# Fitting an Antibody Fv to a DUF1499 Protein

The target is a DUF1499 domain-containing protein from Halobacteria.

Target sequence: MRTKEFAQDTDVVFAACREVVGYVGWKPVDVESDKLTLKAFTPLSWKSFGDKIEIQVSTESGRTVVTVSSKPRFSLMNWGNDLANEGVFLEKLAQEIHRYSSR

Starting Fv, numbered sequentially along each chain: VH: QVQLVQSGAEVKKPGSSVKVSCKASGYSFSFHDFNWVRQAPGQGLEWMGRIGTLLGYTDYNGKFKGRVTITADKSTSTAYMELSSLRSEDTAVYYCARDDLKYEVMKYWGQGTLVTVSS VL: DIVMTQTPLSLPVTPGEPASISCRSSKSLSPFGSDNFFYWYLQKPGQSPQLLIYQVSKRASGVPDRFSGSGSGTDFTLKISRVEAEDVGVYYCAQSLDLPYTFGGGTKVEIK

The two are predicted to dock like this:
Amino acid sequence: MRTKEFAQDTDVVFAACREVVGYVGWKPVDVESDKLTLKAFTPLSWKSFGDKIEIQVSTESGRTVVTVSSKPRFSLMNWGNDLANEGVFLEKLAQEIHRYSSR
Amino acid sequence: QVQLVQSGAEVKKPGSSVKVSCKASGYSFSFHDFNWVRQAPGQGLEWMGRIGTLLGYTDYNGKFKGRVTITADKSTSTAYMELSSLRSEDTAVYYCARDDLKYEVMKYWGQGTLVTVSS
Amino acid sequence: DIVMTQTPLSLPVTPGEPASISCRSSKSLSPFGSDNFFYWYLQKPGQSPQLLIYQVSKRASGVPDRFSGSGSGTDFTLKISRVEAEDVGVYYCAQSLDLPYTFGGGTKVEIK
Repeated sequence: MRTKEFAQDTDVVFAACREVVGYVGWKPVDVESDKLTLKAFTPLSWKSFGDKIEIQVSTESGRTVVTVSSKPRFSLMNWGNDLANEGVFLEKLAQEIHRYSSR
Repeated sequence: QVQLVQSGAEVKKPGSSVKVSCKASGYSFSFHDFNWVRQAPGQGLEWMGRIGTLLGYTDYNGKFKGRVTITADKSTSTAYMELSSLRSEDTAVYYCARDDLKYEVMKYWGQGTLVTVSS
Repeated sequence: DIVMTQTPLSLPVTPGEPASISCRSSKSLSPFGSDNFFYWYLQKPGQSPQLLIYQVSKRASGVPDRFSGSGSGTDFTLKISRVEAEDVGVYYCAQSLDLPYTFGGGTKVEIK
């Protein structure tokens, strides 16, 4: 589980999360815009049996906080995929939020 | 009230391109995905692609092999679909459709734009 | 691409009687037990499509309760408990699990 703070409003950050989930090739299975929660799965690959992804957007001390949790679907087969998934997502999200804000 | 208003009917020659617009009203453009769906005369519905209006990410139906370009202009609340290298089988009504919150994919639809491709 | 197969292709109905439309997908639309990827649309004569059912069984706003959806996996059903004249049109199932999104071939409901 990893978190990252953003200066932008929660509605902007949540909309960015939805688009970035699609960009990284994850499959959304649950989108609760009123709770700012997004659940997705990573695809199966030769390196992975897929992970359950949960993304939560919240407000803390006037800042938008994104929390990403990646849990293996099959625990015996996850050799660090959760850290990689969380990192890739948050890095891309930060890049896209930065580009959006520079416009 | 969400309302999607599309550009008017067009008659095109084979080999040309068409660009159909879809203007959203109300609080309906930002933060929502817009889809394009076509319907040939007497036929069913065919999804062409979509765009996310915040970041501009697109997904396309590979059937069109890169002939479709979907864009959005936030300043005018307008989505666009351009179809190039037109063929007679591209004669159809072209719809835009916006997703809504909580899993309602393609909830709001434009009135449709007839594109006729005649040789 | 996920193929959506509707039956019947044509459904003549008598007002006041029930109607039922089936849709079968070539791939399970219920990964992890989710219902989030299956829809019914109605296109009335001369109109744009309208969302009727989402999440397999949830009615869109303004859709009468005579419409109900059910199913899971690859097999889905739309039922109209008592058909009214305004229910005529073409019904389409659709999936959003995989890209491209795909629709069924349609079921034309008409008054006999």

All structures and binding changes here are computed predictions, not laboratory measurements.

## 1. VH G52L and VL F32I

Problem: VH G52 grazes target E19, while VL F32 rests against target F41 and R73. Is a mutant carrying G52L and F32I predicted to bind worse than the starting design?

Solution: Yes, far worse, so the start remains our incumbent, the best design so far. The mutant cannot be placed reliably on the target. Leucine may crowd a space sized for glycine, or the aromatic ring may be missed; we cannot separate the two.

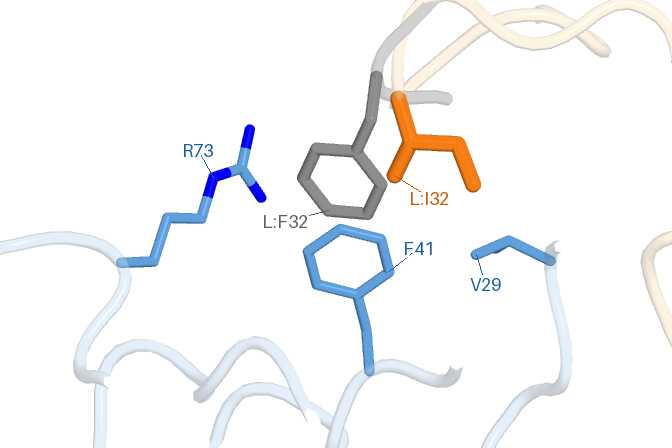
VL F32I overlaid on the earlier pose, with the old side chain gray, the new one orange, and target V29, F41 and R73 blue. Dashes in these pictures mark polar contacts in a single prediction; the text counts only contacts that most of the models share.

## 2. VH Y57L

Problem: VH Y57 lies against target E19, V20, Y23 and E96, with a hydrogen bond to E96 and a backbone hydrogen bond to E19. Briefly, what should Y57L do to binding?

Solution: It improves predicted binding, and this mutant becomes the incumbent. Leucine keeps the same packing partners and the backbone bond, giving up the hydrogen bond to target E96. A compact nonpolar side chain probably suits this patch between helices well enough to outweigh that loss.

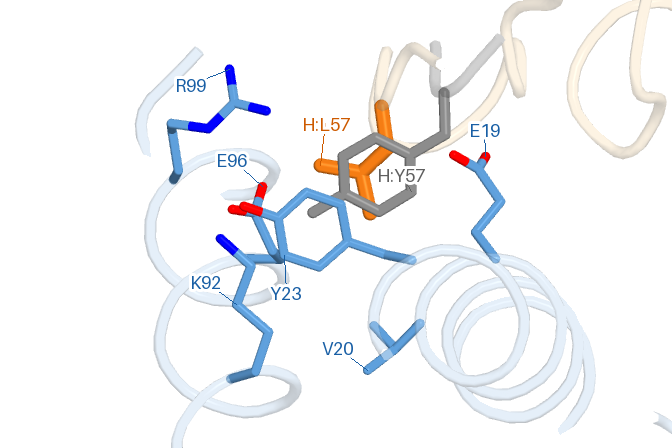
VH Y57L among target E19, V20, Y23 and E96.

## 3. VL P31V

Problem: VL P31, in CDR-L1, only brushes target R73. What is your verdict on P31V: tighter, looser or the same predicted binding?

Solution: Looser, by prediction, and proline stays. Valine meets target F41, while VL F32 gains contact with target K52 and VL F37 with target P28. These gains do not explain the decline; perhaps proline's rigidity helps shape the loop.

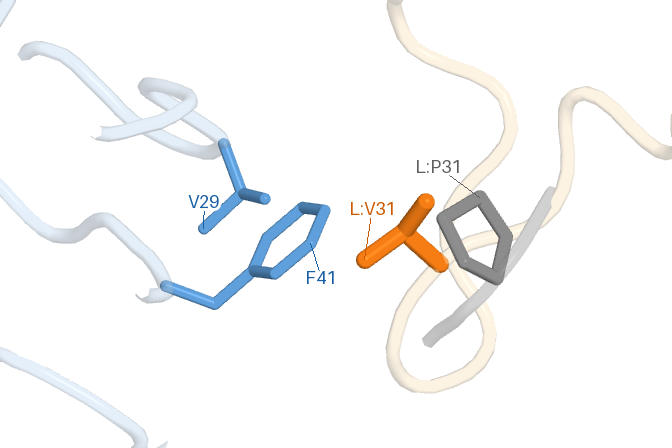
VL P31V near target V29 and F41, with the old binder overlaid on the new pose.

## 4. VH K102T

Problem: In the incumbent, VH K102 of CDR-H3 has no consistent contact with the target. How would binding shift if the binder took on K102T?

Solution: It is predicted to weaken sharply, so lysine stays. Threonine finds no consistent partner either, and VH L57 loses its backbone hydrogen bond to target E19. Local contacts offer no explanation, though a change in another loop suggests that the Fv sits differently.

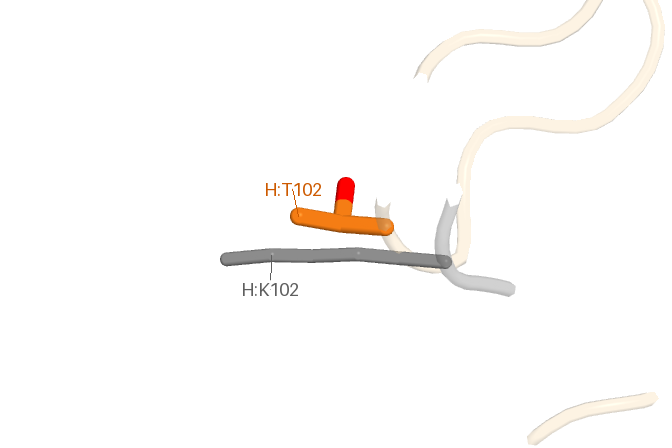
VH K102T, with no target residue near enough to draw.

## 5. VH L57T and VL F37Y

Problem: VH L57 nestles against target E19, V20, Y23 and E96, with a backbone bond to E19. VL F37 leans on target K27 and V29. What is the expected outcome of L57T with F37Y?

Solution: Greatly diminished binding is expected, and neither swap is kept. No trustworthy pose emerges. Threonine, short and polar, may cover leucine's patch poorly, but the hydroxyl added at VL 37 could also be responsible.

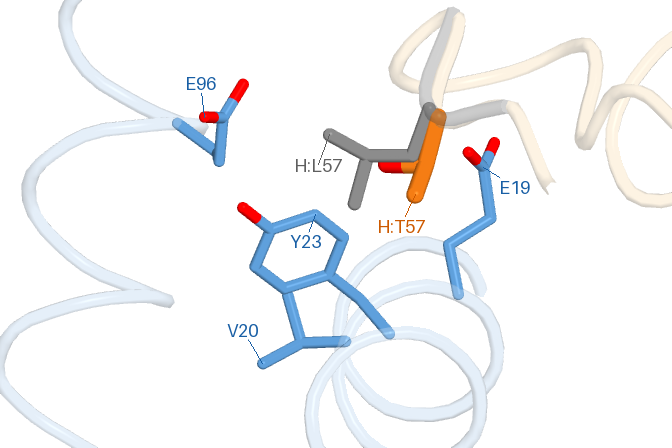
VH L57T overlaid on the earlier pose, beside target E19, V20, Y23 and E96.

## 6. VH Y103D

Problem: VH Y103 presses against target D30 and hydrogen-bonds both to it and to the backbone of target V31. Is the Y103D mutant predicted to bind worse than the incumbent?

Solution: Yes, much worse, and tyrosine stays. Aspartate keeps the bond to the target V31 backbone and packs against that residue, but it brings a negative charge close to target D30. Repulsion, together with loss of the ring, is the likely cost.

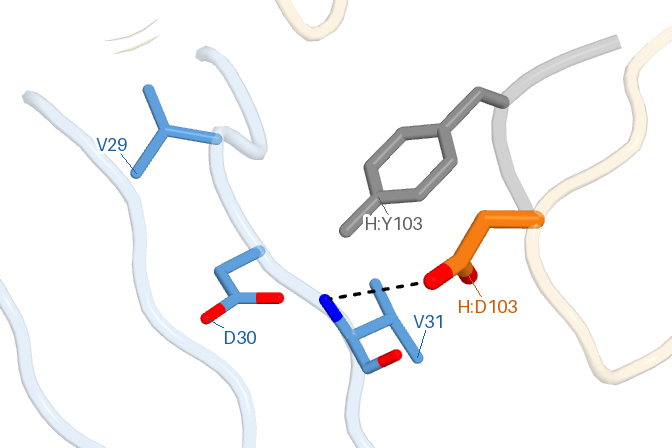
VH Y103D beside target V29, D30 and V31.

## 7. VH L54V

Problem: VH L54 sits among target V12, A15, A16 and Y100, and makes a backbone hydrogen bond to target E19. In brief, what does L54V mean for binding?

Solution: It impairs predicted binding, so the incumbent stands. Valine keeps the backbone bond and the contact with target A15, but no longer reaches V12, A16 or Y100. This nonpolar patch seems to need leucine's length as well as its hydrophobicity.

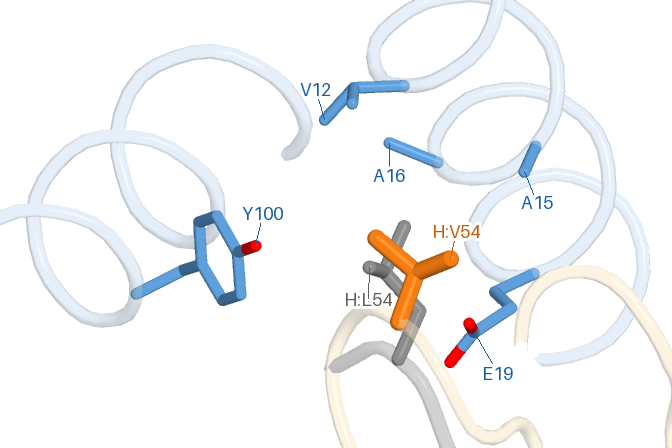
VH L54V with target V12, A15, A16, E19 and Y100.

## 8. VH L57V and VH Y103R

Problem: VH L57 covers target E19, V20, Y23 and E96, while VH Y103 bonds to target D30 and the V31 backbone. Give a verdict on L57V with Y103R: is modelled binding tighter, looser or the same?

Solution: Far looser in the prediction, and both swaps are dropped. Arginine might seem a natural partner for target D30, but without a dependable pose we cannot tell whether they meet. Valine's shorter reach, the missing ring, or both could be at fault.

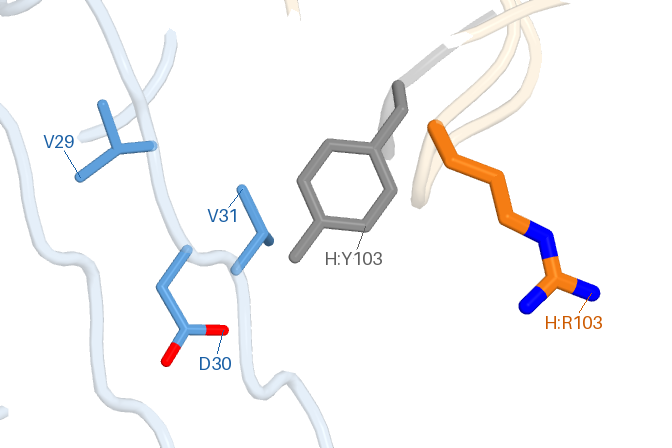
VH Y103R overlaid on the earlier pose, near target V29, D30 and V31.

## 9. VH T53H

Problem: VH T53, in CDR-H2, makes only glancing contact with target E19. Which way would binding move with T53H?

Solution: It is expected to weaken greatly, and threonine stays. Histidine touches target E19 just as lightly, so the contacts leave this unexplained. The bulkier ring may disturb the loop that presents VH L54, L55 and L57.

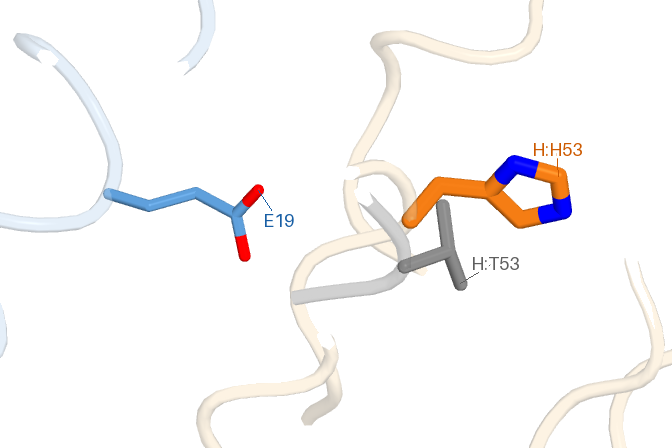
VH T53H next to target E19.

## 10. VL S34T and VL L99P

Problem: VL S34 rests on target V29, and VL L99 in CDR-L3 has no regular target partner. What binding outcome do you expect from S34T with L99P?

Solution: Improved binding is predicted, and both swaps join VH Y57L in the new incumbent. Threonine still rests on target V29, proline skims target K27, and VL F32 loses contact with target R73. The extra methyl may improve the fit, or proline may steady its loop, but neither swap can be credited alone.

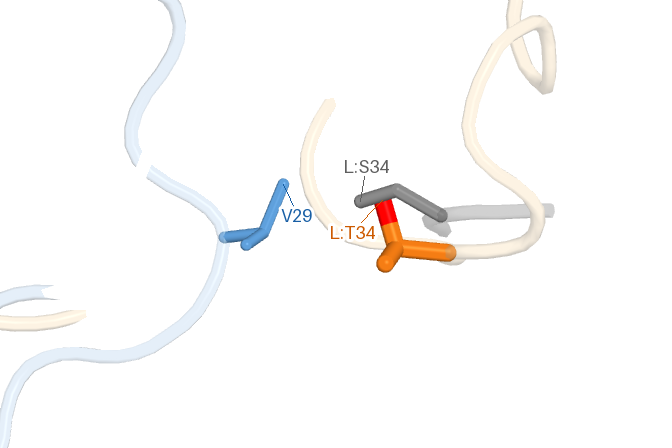
VL S34T next to target V29.

## 11. VH G52F

Problem: VH G52 lies just within reach of target E19. Is the G52F mutant modelled to bind worse than the incumbent?

Solution: Yes, far worse, and glycine stays. No convincing complex forms in the prediction. Because this swap stands alone, it suggests that the position has no room for bulk, which could also account for the first mutant's result.

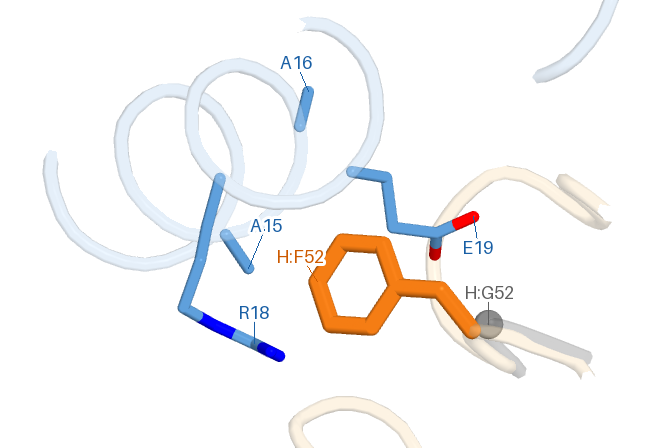
VH G52F overlaid on the earlier pose, near target A15, A16, R18 and E19.

## 12. VL F32D and VL D98W

Problem: VL F32 now lies against target K27, F41 and L44, and VL D98 forms a salt bridge with that same K27. Briefly, how do F32D and D98W together affect binding?

Solution: They severely impair predicted binding, and the incumbent holds. Of the ring's partners, aspartate keeps only target F41, while tryptophan scarcely reaches target K27. VL P31, D35 and F37 gain packing, but VH L57 leaves target E96, VL T34 leaves target V29, and VL N36 loses its bond to the target P28 backbone. Charging a largely nonpolar contact and removing a salt bridge are both plausible causes.

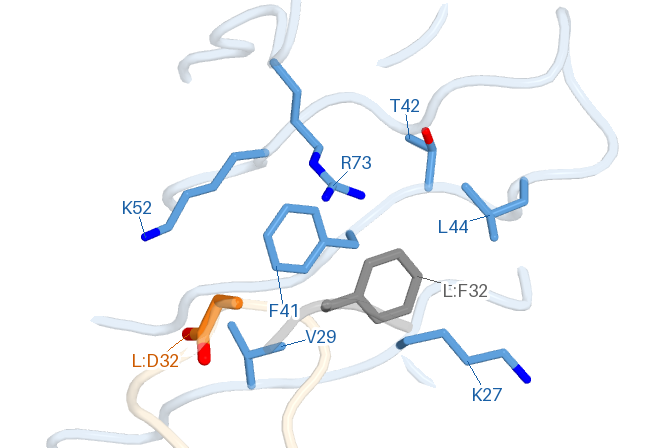
VL F32D with target K27, F41, L44 and their neighbours.

## 13. VH L101S and VH Y103F

Problem: VH L101 lightly touches target R18, V31 and S33. VH Y103 packs against target D30 and hydrogen-bonds to it and the V31 backbone. How would binding shift if the binder took on L101S and Y103F?

Solution: It is predicted to stay about the same, so the incumbent is retained. Serine has no consistent contact, and phenylalanine lies against target P28 and D30 without tyrosine's hydrogen bonds. Set beside Y103D, this suggests that the ring matters more than its hydroxyl, although the two swaps could offset each other.

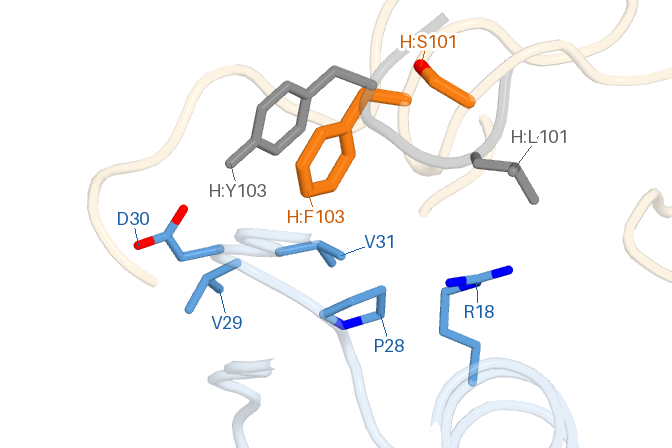
VH Y103F and L101S with target R18, P28, V29, D30 and V31.

## 14. VH L57H

Problem: VH L57 still contacts target E19, V20, Y23 and E96, with its backbone bond to E19. How would binding respond to L57H?

Solution: It is expected to weaken, and leucine stays. Histidine makes backbone hydrogen bonds with target E19 and Y23 and packs against E19, G22 and Y23, abandoning V20 and E96. VH L55 picks up target Y23, but VL T34 loses target V29 and VL N36 loses its bond to the target P28 backbone. As with tyrosine, extra hydrogen bonding appears to be worth less here than leucine's nonpolar fit.

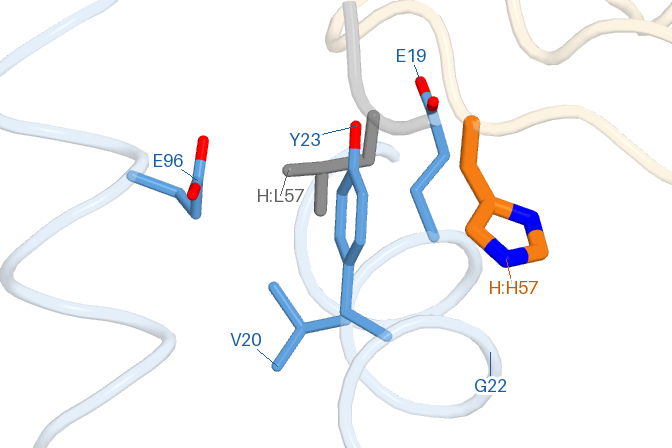
VH L57H among target E19, V20, G22, Y23 and E96.

## 15. VH L54M and VH G56D

Problem: VH L54 touches target V12, A15, A16 and Y100 and has a backbone bond to target E19, which VH G56 just brushes. What is the expected outcome of L54M with G56D?

Solution: Greatly diminished binding is predicted, and neither swap is kept. The pose is too uncertain to read contacts from. Aspartate might repel target E19 or strain a turn that needs glycine, and flexible methionine might fit less well than leucine.

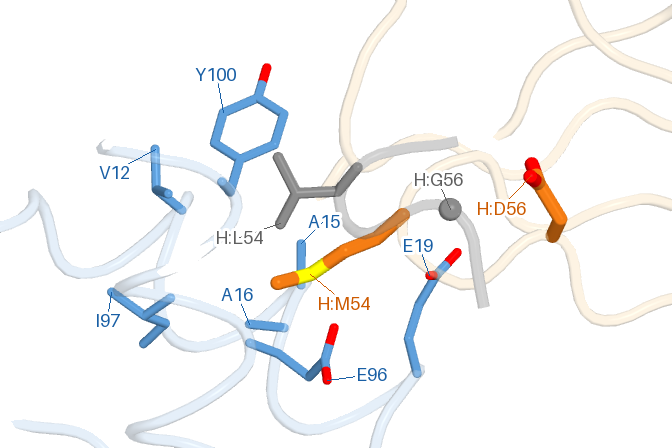
VH L54M and G56D with target V12, A15, A16, E19 and Y100.

## What the predictions favor

The best design is mutant 10, which carries VH Y57L, VL S34T and VL L99P. It is predicted to bind far better than the start, with a confidently modelled interface.

Final sequence: VH: QVQLVQSGAEVKKPGSSVKVSCKASGYSFSFHDFNWVRQAPGQGLEWMGRIGTLLGLTDYNGKFKGRVTITADKSTSTAYMELSSLRSEDTAVYYCARDDLKYEVMKYWGQGTLVTVSS VL: DIVMTQTPLSLPVTPGEPASISCRSSKSLSPFGTDNFFYWYLQKPGQSPQLLIYQVSKRASGVPDRFSGSGSGTDFTLKISRVEAEDVGVYYCAQSLDPPYTFGGGTKVEIK

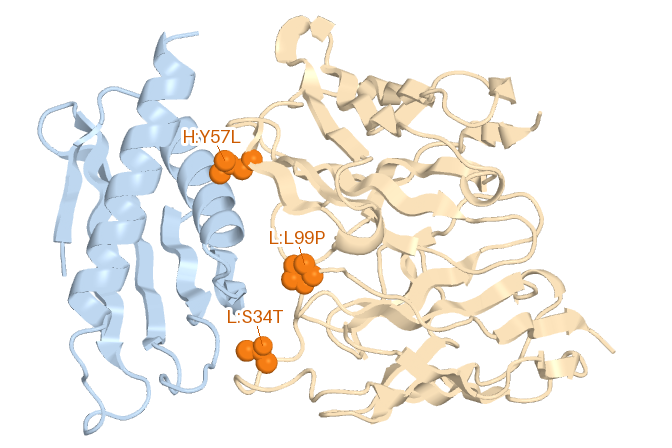
The final complex, with the target pale blue, the binder pale orange, and side chains that differ from the start shown as orange spheres.

On the target's helices, the predictions favor nonpolar side chains with enough reach. Leucine does best among the residues tried at VH 54, against target V12, A15, A16 and Y100, and at VH 57, against target V20, Y23 and E96. These and VH L55 hold target E19 through backbone hydrogen bonds. Nearby, VH F31 covers target V12 and A15 and VH D33 pairs with target R18, though neither is tested by a swap.

Along the target's strands, they favor an aromatic ring at VH 103 beside target D30. They also appear to favor a large hydrophobe at VL 32 against target F41 and L44, an acid at VL 98 facing target K27, and VL T34 with P99, although this evidence comes from paired swaps. VL N36 adds hydrogen bonds to the target backbone.

They disfavor bulk at VH 52, histidine at VH 53 or 57, a shortened side chain at VH 54, and negative charge beside target D30. They also favor keeping VL P31 and VH K102: a residue that hardly meets the target is not necessarily free to change.